# Binding the helix-and-loop face of an arsenate reductase: worked trials with a nanobody

## The problem this site poses

The target is arsenate reductase from Rhodospirillaceae bacterium, an enzyme of a family that reduces arsenate to arsenite. The binder is a nanobody, a single antibody domain that makes contact mainly through three loops, CDR1 to CDR3.

Target sequence: MIYMYGLKNCDSCRKAIKWLSTESIPLMFHDFSTQGLDPKKLDGWLIKTDWNVLLNRRSMTWRKIQDLKKQDLNKARARDLMLAHFNLIKRPVFEIQKKVLIGATLDIFNMIEKLNRR

Starting binder sequence: QVQLVESGGGLVQPGGSLRLSCAASGSFTDYTIMGWYRQAPGKQRELVAHIGGRGKTRYADSVKGRFTISRDNAKNTVYLQMNSLKPEDTAVYYCNEHRNGPDDGDGDPIVVTESWGQGTQVTVSS

A model of the two together, with the target as the first chain:
Amino acid sequence: MIYMYGLKNCDSCRKAIKWLSTESIPLMFHDFSTQGLDPKKLDGWLIKTDWNVLLNRRSMTWRKIQDLKKQDLNKARARDLMLAHFNLIKRPVFEIQKKVLIGATLDIFNMIEKLNRR
Amino acid sequence: QVQLVESGGGLVQPGGSLRLSCAASGSFTDYTIMGWYRQAPGKQRELVAHIGGRGKTRYADSVKGRFTISRDNAKNTVYLQMNSLKPEDTAVYYCNEHRNGPDDGDGDPIVVTESWGQGTQVTVSS
């Protein structure tokens, strides 16, 4: 089973769902806004991917964070920011076969299709 | 609430054929994935075949070339044609509807839903 994490009103998440549906690939969806973010889940993602890759610096939330809190950023501080503000997590995040894939790009979709083959 | 009604199961000899049907109470969309799963005694439920909203099919390796999934959108019905049946195909076969949300309109929230039929027994025995 493929799990997609994101927001129910996110255009990148809609793009991914459309592609996966065209490919006849079912998914389970986790909406951060209604279901929250489990710290153990985020910690698992940070083991499997770089915090720089996961951190969303394009959100309005990022722009509103004080510059002091953004100085000397490291894995632990980025983790704390993402737990406090899930908009700071890039979307969608996919879990498939113990892998973590991030984003709604053709390369990511092709990897998902390849991993979904049985 | 979507209801799924399976039919067409039964007892058949090795090498025989059966056709399963699944009538769905709701319309199929581009986001609807219909499927057949099976569960043998003491085993986990496993995928047999999927068919998506645009007709793309996917099969488990164990049934490729023997089973064919198809659908009739006008009847909201999905079929599984099972040929060259083997004793290993003995299981309860479940129809599954998976809706990958959303979307009949721009801006609709993502909703993913899943529904299961009650199952139909297929027994392949001498």

Residues are numbered sequentially along each chain as shown, not by an antibody scheme. All structures and outcomes here are computed, not measured in a laboratory.

The site mixes several kinds of chemistry. Target helices present the positive residues K8 (at a helix's edge), R14, K18 and R117, and the negative residues E23 and E113. Beside them runs a loop, S24 to L27, with greasy side chains and exposed backbone. A binder must match charge, cover grease and satisfy backbone polar groups all at once.

In the starting model, CDR1 places Y31 on target I17, K18 and S21, and I33 on S24, I25 and P26. In CDR2, K56 and R58 pair with target acids. In CDR3, H98 and N100 bond to the loop, while P109, I110 and V112 cover K8, F29 and their neighbours. Each trial below changes the current lead, which at first is this starting design.

## Trial: H98N + N100Q

I hope you don't mind my asking, but does H98N + N100Q reduce how well the binder holds onto the target?

Prediction: Yes, the hold is reduced, and the current lead stays. N98 keeps the histidine's contacts, touching target P26 and hydrogen-bonding to the backbone of L27. Q100 still bonds to S21 and to the backbone of I25, but the old bond from N100 to the backbone of L27 is gone. Y31 also loses I17, while E114 gains M28. These losses may contribute, though the pair cannot show which mutation matters.

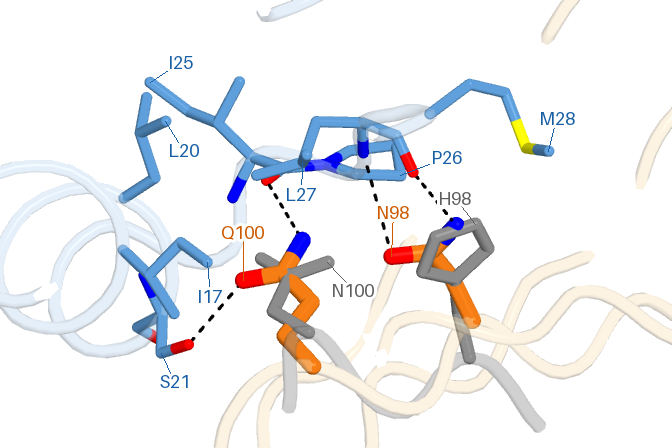
H98N and N100Q beside target residues S21, I25, P26 and L27, with old side chains in gray, new ones in orange and the target in blue. Throughout, dashed lines are the polar contacts of just the one model drawn; a bond that most other predictions lack is treated as absent in the text.

## Trial: I33N + R58I

With I33N + R58I, is binding to the target tightened or loosened?

Prediction: Loosened, and by a wide margin; the current lead stays. I33 sat against target S24, I25 and P26, while R58 formed salt bridges with E23 and E113 and bonded to the backbone of E23. The model gives no dependable placement for the variant, so its new contacts are unknown. A likely reason is mismatch: asparagine is polar where the site is greasy, and isoleucine has no charge to offer the two acids.

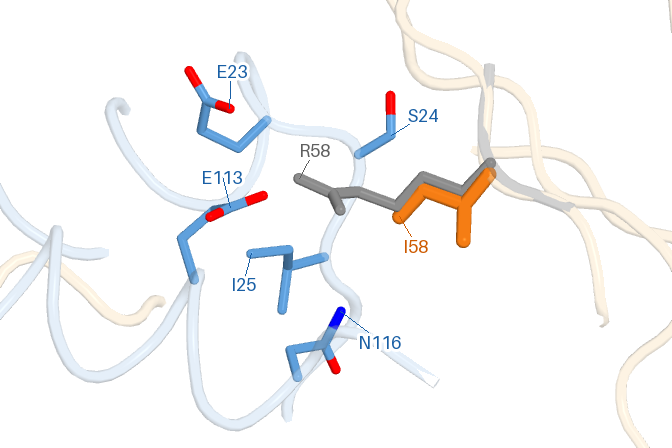
R58I, laid onto the earlier design's pose, near target residues E23, I25 and E113.

## Trial: Y31Q + R54N

How would Y31Q + R54N change the binder's engagement with the target?

Prediction: It weakens engagement, so the current lead stays. Y31 covered target I17, K18 and S21; Q31 only grazes I17 and S21. N54 does gain a hydrogen bond to the backbone of T22, which R54 merely brushed, but N100 loses its bond to S21. The new bond apparently does not make up for losing the broad aromatic ring at position 31.

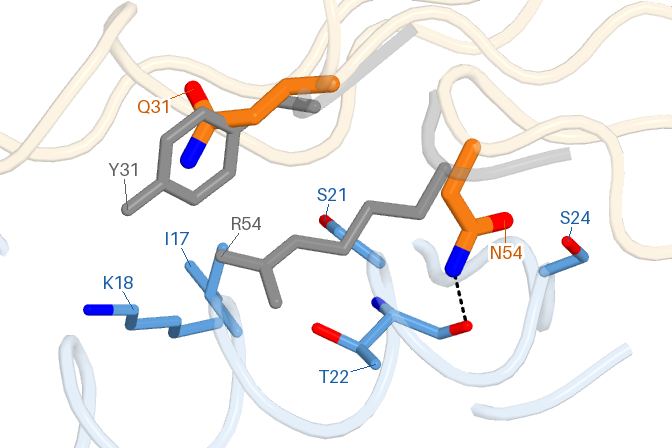
Y31Q and R54N near target residues I17, K18, S21 and T22.

## Trial: D30E + P109R

I'd be very thankful if you could tell me whether the D30E + P109R variant loses or gains affinity relative to the current lead.

Prediction: It loses affinity, heavily, and the current lead stays. E30 makes the same faint contact with target S21 as D30 did. P109 rested firmly on K8, whereas R109 has only a marginal contact there. N100's bond to S21 and the bond from G107's backbone to R14 also vanish. Like charges are a plausible cause, since arginine and K8 are both positive.

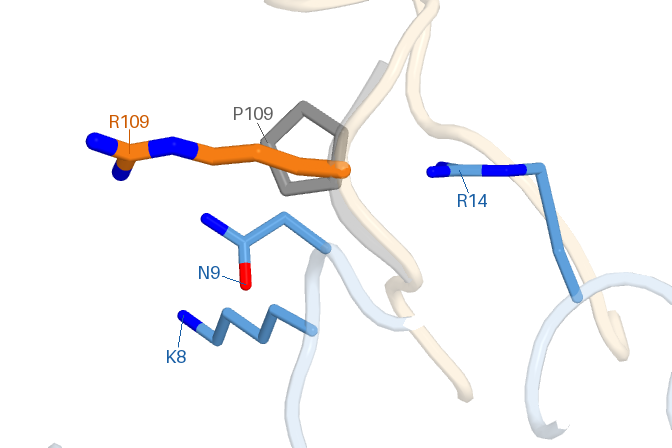
P109R near target residues K8, N9 and R14.

## Trial: H98D + P109V

How does H98D + P109V alter the way the binder recognises the target?

Prediction: Recognition worsens markedly, and the current lead stays. H98 touched target P26 and bonded to the backbone of L27, and P109 lay against K8. The variant has no reliable modelled pose, so the contacts cannot explain the fall. Aspartate does swap a ring for a small charged group beside a proline, which may suit P26 poorly, but the share owed to P109V remains open.

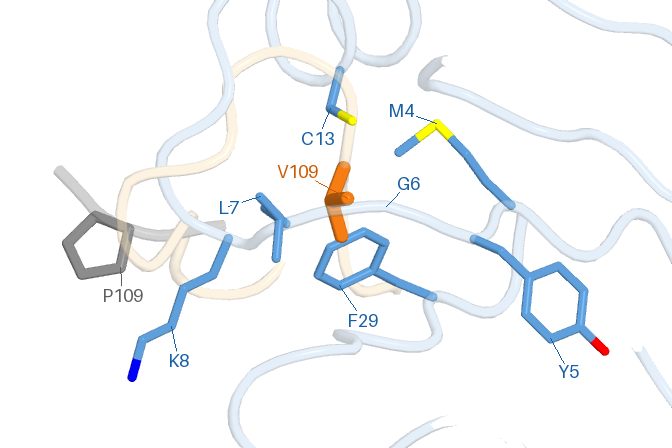
P109V, laid onto the earlier design's pose, near target residues K8, C13 and F29.

## Trial: Y31R + I33V

Which direction does the affinity for the target move with Y31R + I33V?

Prediction: Downward, and the current lead stays. R31 keeps target K18 but gives up I17 and S21. V33 still meets S24 and P26 but no longer I25. N100 loses its bond to the backbone of L27, and E114 gains M28. The inference is that arginine sits awkwardly beside the equally positive K18, while the smaller valine covers less of the loop.

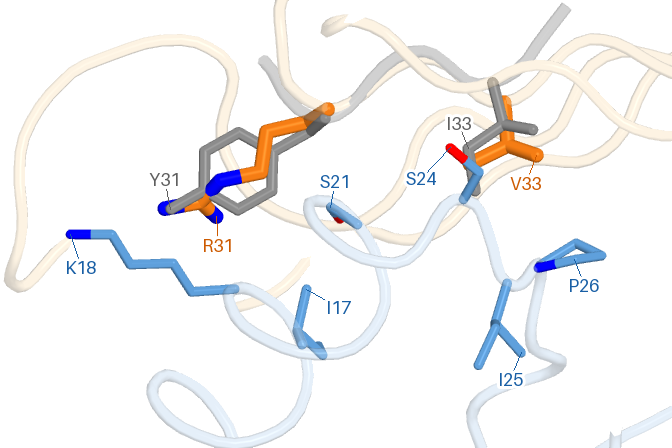
Y31R and I33V near target residues K18, S24, I25 and P26.

## Trial: N100Q + P109S

Does N100Q + P109S, if I may ask, reduce how well the binder holds onto the target?

Prediction: No, the hold becomes firmer, and this variant becomes the current lead. Q100 keeps the side-chain bonds to target S21 and to the backbone of I25 and L27, adds a bond from its own backbone to S21, and touches I17 and P26 as well as L27. S109 stays on K8 and gains a hydrogen bond to N9. Against this, G107 loses R14 and V112 loses L27. Glutamine's extra length may help it reach more of the site, but N100Q also appeared in a weaker pairing with H98N, so its separate effect is unsettled.

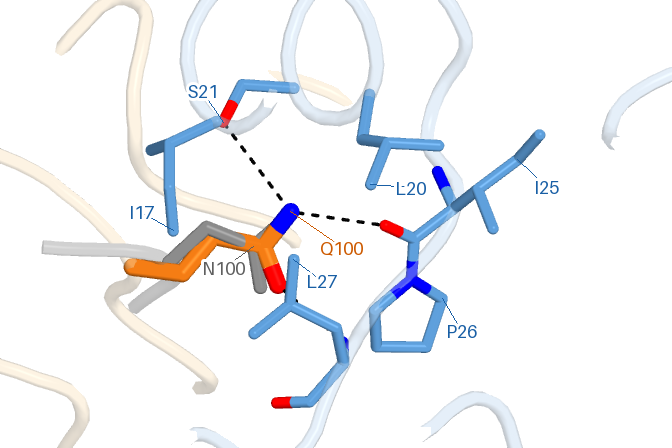
N100Q near target residues I17, S21, I25, P26 and L27.

## Trial: K56R + Q100G

With K56R + Q100G, does binding to the target tighten or loosen?

Prediction: It loosens greatly, and the current lead stays. R56 keeps the salt bridge with target E23 and adds one with E113, but it lies close to the positive R117, and the bond from K56's backbone to S24 is lost. G100 retains only a faint contact with I17. I33 gains S21. The likeliest reason is that glycine has no side chain with which to replace Q100's many contacts, though K56R may also contribute.

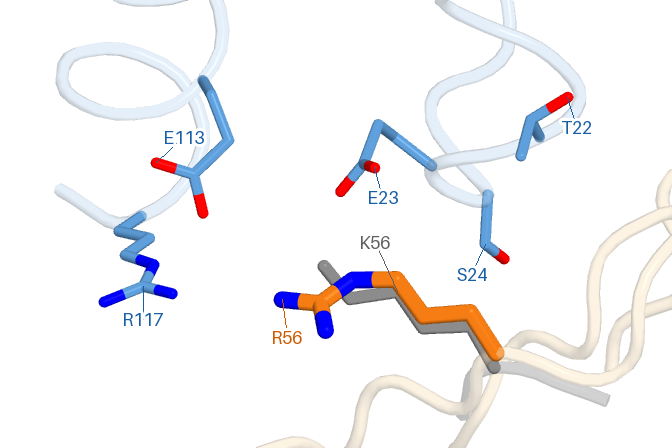
K56R near target residues E23, S24, E113 and R117.

## Trial: D30N + Y31E

How would the binder's engagement with the target change with D30N + Y31E?

Prediction: It weakens sharply, and the current lead stays. D30 had only a slight contact with target S21, and N30 has no lasting one. Y31 covered I17 and K18, while E31 holds neither. Glutamate could in principle pair with K18, but the model shows no such bridge. Losing the aromatic ring is the more probable cost.

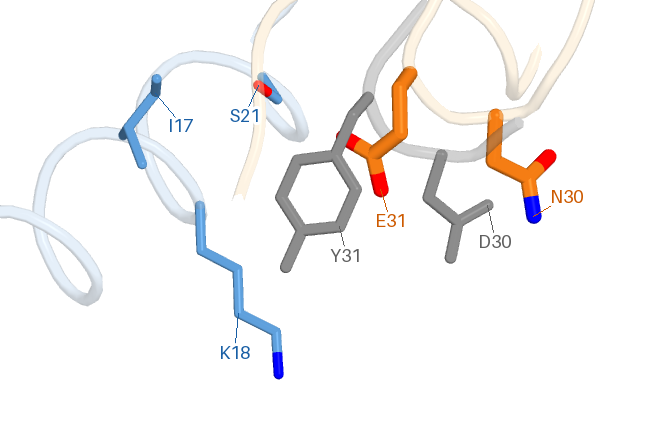
D30N and Y31E near target residues I17, K18 and S21.

## Trial: K56L + Q100R

Could you kindly tell me whether the K56L + Q100R variant loses or gains affinity relative to the current lead?

Prediction: It loses a great deal of affinity, and the current lead stays. K56 formed a salt bridge with target E23, and Q100 bonded to S21 and the loop backbone. No trustworthy pose emerges for the variant, so what replaces these contacts is unknown. One probable factor is that leucine, having no charge, cannot pair with E23.

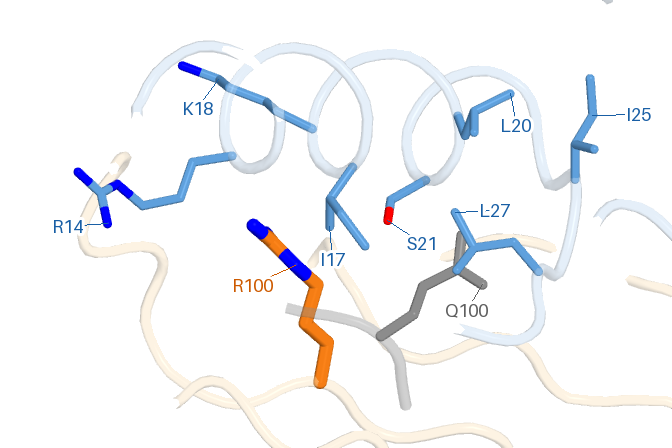
Q100R, laid onto the earlier design's pose, near target residues I17, S21, I25 and L27.

## Trial: H50T + P102F

How does H50T + P102F alter the way the binder recognises the target?

Prediction: Recognition improves, and this variant becomes the current lead. H50 touched target P26; T50 instead hydrogen-bonds to the backbone of S24. P102 had no lasting contact, whereas F102 covers R14, I17 and K18. Elsewhere, D106 gains a salt bridge with K8, R58 adds contact with E23, Y31 trades I17 for S21, and Q100 no longer lies against L27. A large aromatic ring filling a previously unused position is a reasonable explanation, but H50T was not tested apart from it.

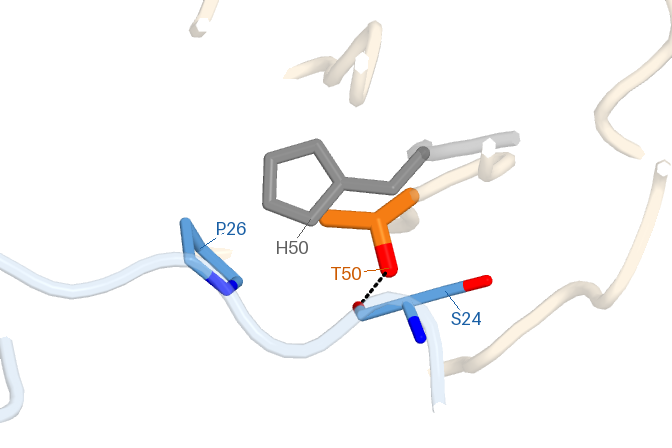
H50T near target residues S24 and P26.

## Trial: T50D + K56Q

Which way does the affinity for the target move with T50D + K56Q?

Prediction: Downward, by a large step, and the current lead stays. T50 bonded to the backbone of target S24, and K56 held E23 through a salt bridge. The variant cannot be placed with confidence, so its contacts offer no explanation. Glutamine is polar but uncharged, and the lost charge pairing with E23 probably matters.

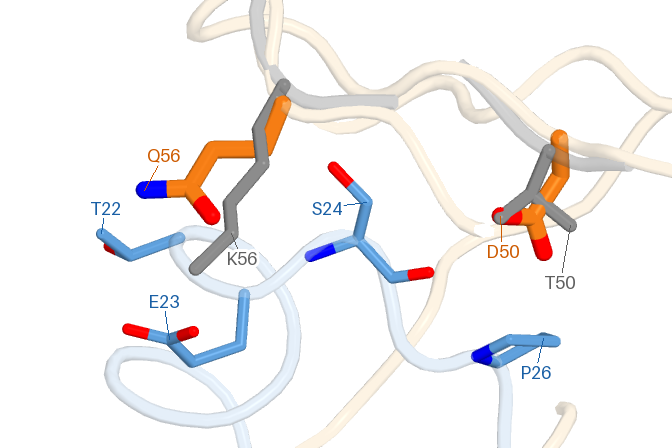
T50D and K56Q, laid onto the earlier design's pose, near target residues E23, S24 and P26.

## Trial: Y31F + I110V

Would Y31F + I110V reduce how well the binder holds onto the target?

Prediction: Yes, the hold is greatly reduced, and the current lead stays. F31 retains only a light touch on target S21 and loses K18. V110 keeps K8, I17 and F29 but drops C13, R14 and the backbone-to-backbone bond with K8. D106 loses its salt bridge with K8, Q100 its bond to S21, and I33 its contact with I25. New contacts from D61 to R117 and from H98 to M1 do not compensate. Valine's smaller size may explain part of the shortfall.

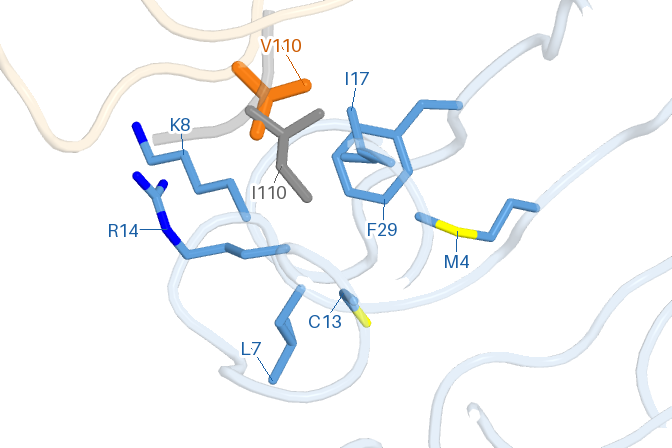
I110V near target residues K8, C13, R14, I17 and F29.

## Trial: I33R + S109T

With I33R + S109T, is binding to the target tightened or loosened?

Prediction: Loosened, again by a large amount, and the current lead stays. I33 lay against target S24, I25 and P26, and S109 against K8. The variant yields no dependable pose. Placing a long, charged arginine where a greasy side chain met I25 and P26 is the more likely source of trouble, since serine to threonine is a modest change, but the two were not separated.

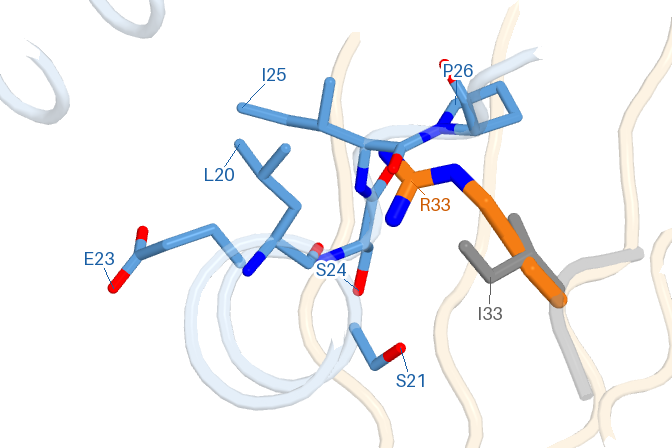
I33R, laid onto the earlier design's pose, near target residues S24, I25 and P26.

## Trial: G107D + I110V

How would G107D + I110V change the binder's engagement with the target?

Prediction: It weakens engagement severely, and the current lead stays. D107 keeps a slight contact with target R14 but loses the one with N9. V110 again gives up C13, R14 and the backbone bond with K8. Y31 loses S21, I33 loses I25 and R58 loses S24, while D61 gains R117 and H98 gains M1. The smaller valine is again a plausible cause, though G107D may share the blame.

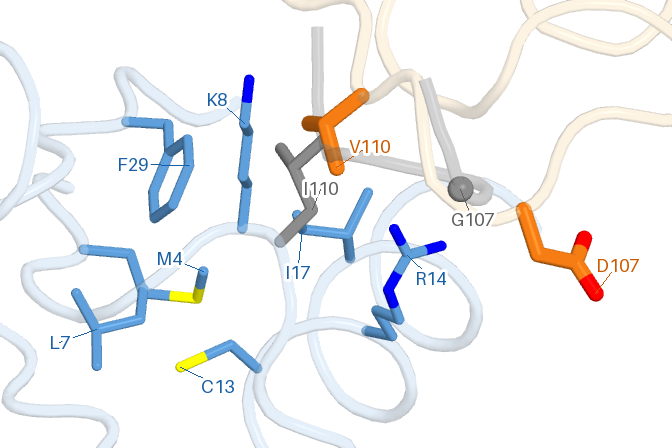
G107D and I110V near target residues K8, C13, R14, I17 and F29.

## The best design overall

The best design is the H50T + P102F variant, which also carries N100Q + P109S. It is predicted to bind far better than the starting design.

Final binder sequence: QVQLVESGGGLVQPGGSLRLSCAASGSFTDYTIMGWYRQAPGKQRELVATIGGRGKTRYADSVKGRFTISRDNAKNTVYLQMNSLKPEDTAVYYCNEHRQGFDDGDGDSIVVTESWGQGTQVTVSS

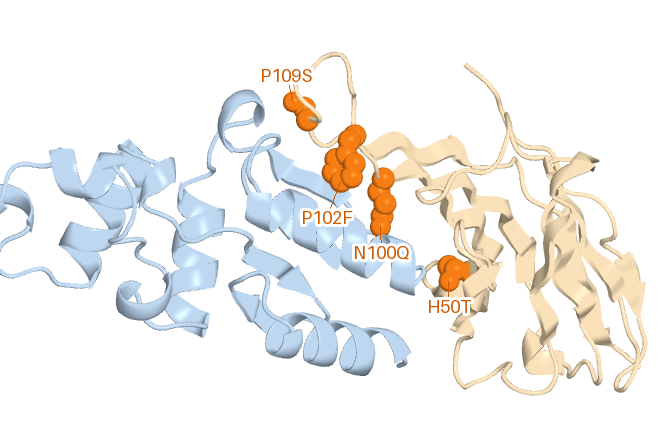
The whole final complex, with the target in pale blue, the binder in pale orange and the side chains that differ from the start as orange spheres.

## What this target wants from a binder

The predictions favor an aromatic tyrosine at binder position 31, over target K18 and S21. Glutamine, arginine, glutamate and phenylalanine all appear there in weaker variants, so neither a polar chain nor a bare ring seems enough. Position 33 favors isoleucine against S24, I25 and P26; valine, asparagine and arginine all accompany losses.

Near the target's acids, the predictions favor lysine at 56, facing E23, and arginine at 58, facing E23 and E113. Uncharged replacements fare badly, and even arginine at 56 falls in a poor pairing. Along the S24 to L27 loop, they favor side chains that bond to backbone: threonine at 50, histidine at 98 and glutamine at 100. Glycine or arginine at 100 is best avoided.

At the other end, the predictions favor phenylalanine at 102 over R14, I17 and K18, serine at 109 beside K8, and a full-sized isoleucine at 110. Extra positive charge beside K8 looks unwise.

Every trial joined two mutations, so these are preferences for positions, not proven single effects. The clearest are those where several different replacements all lost ground, at 31, 33 and 56.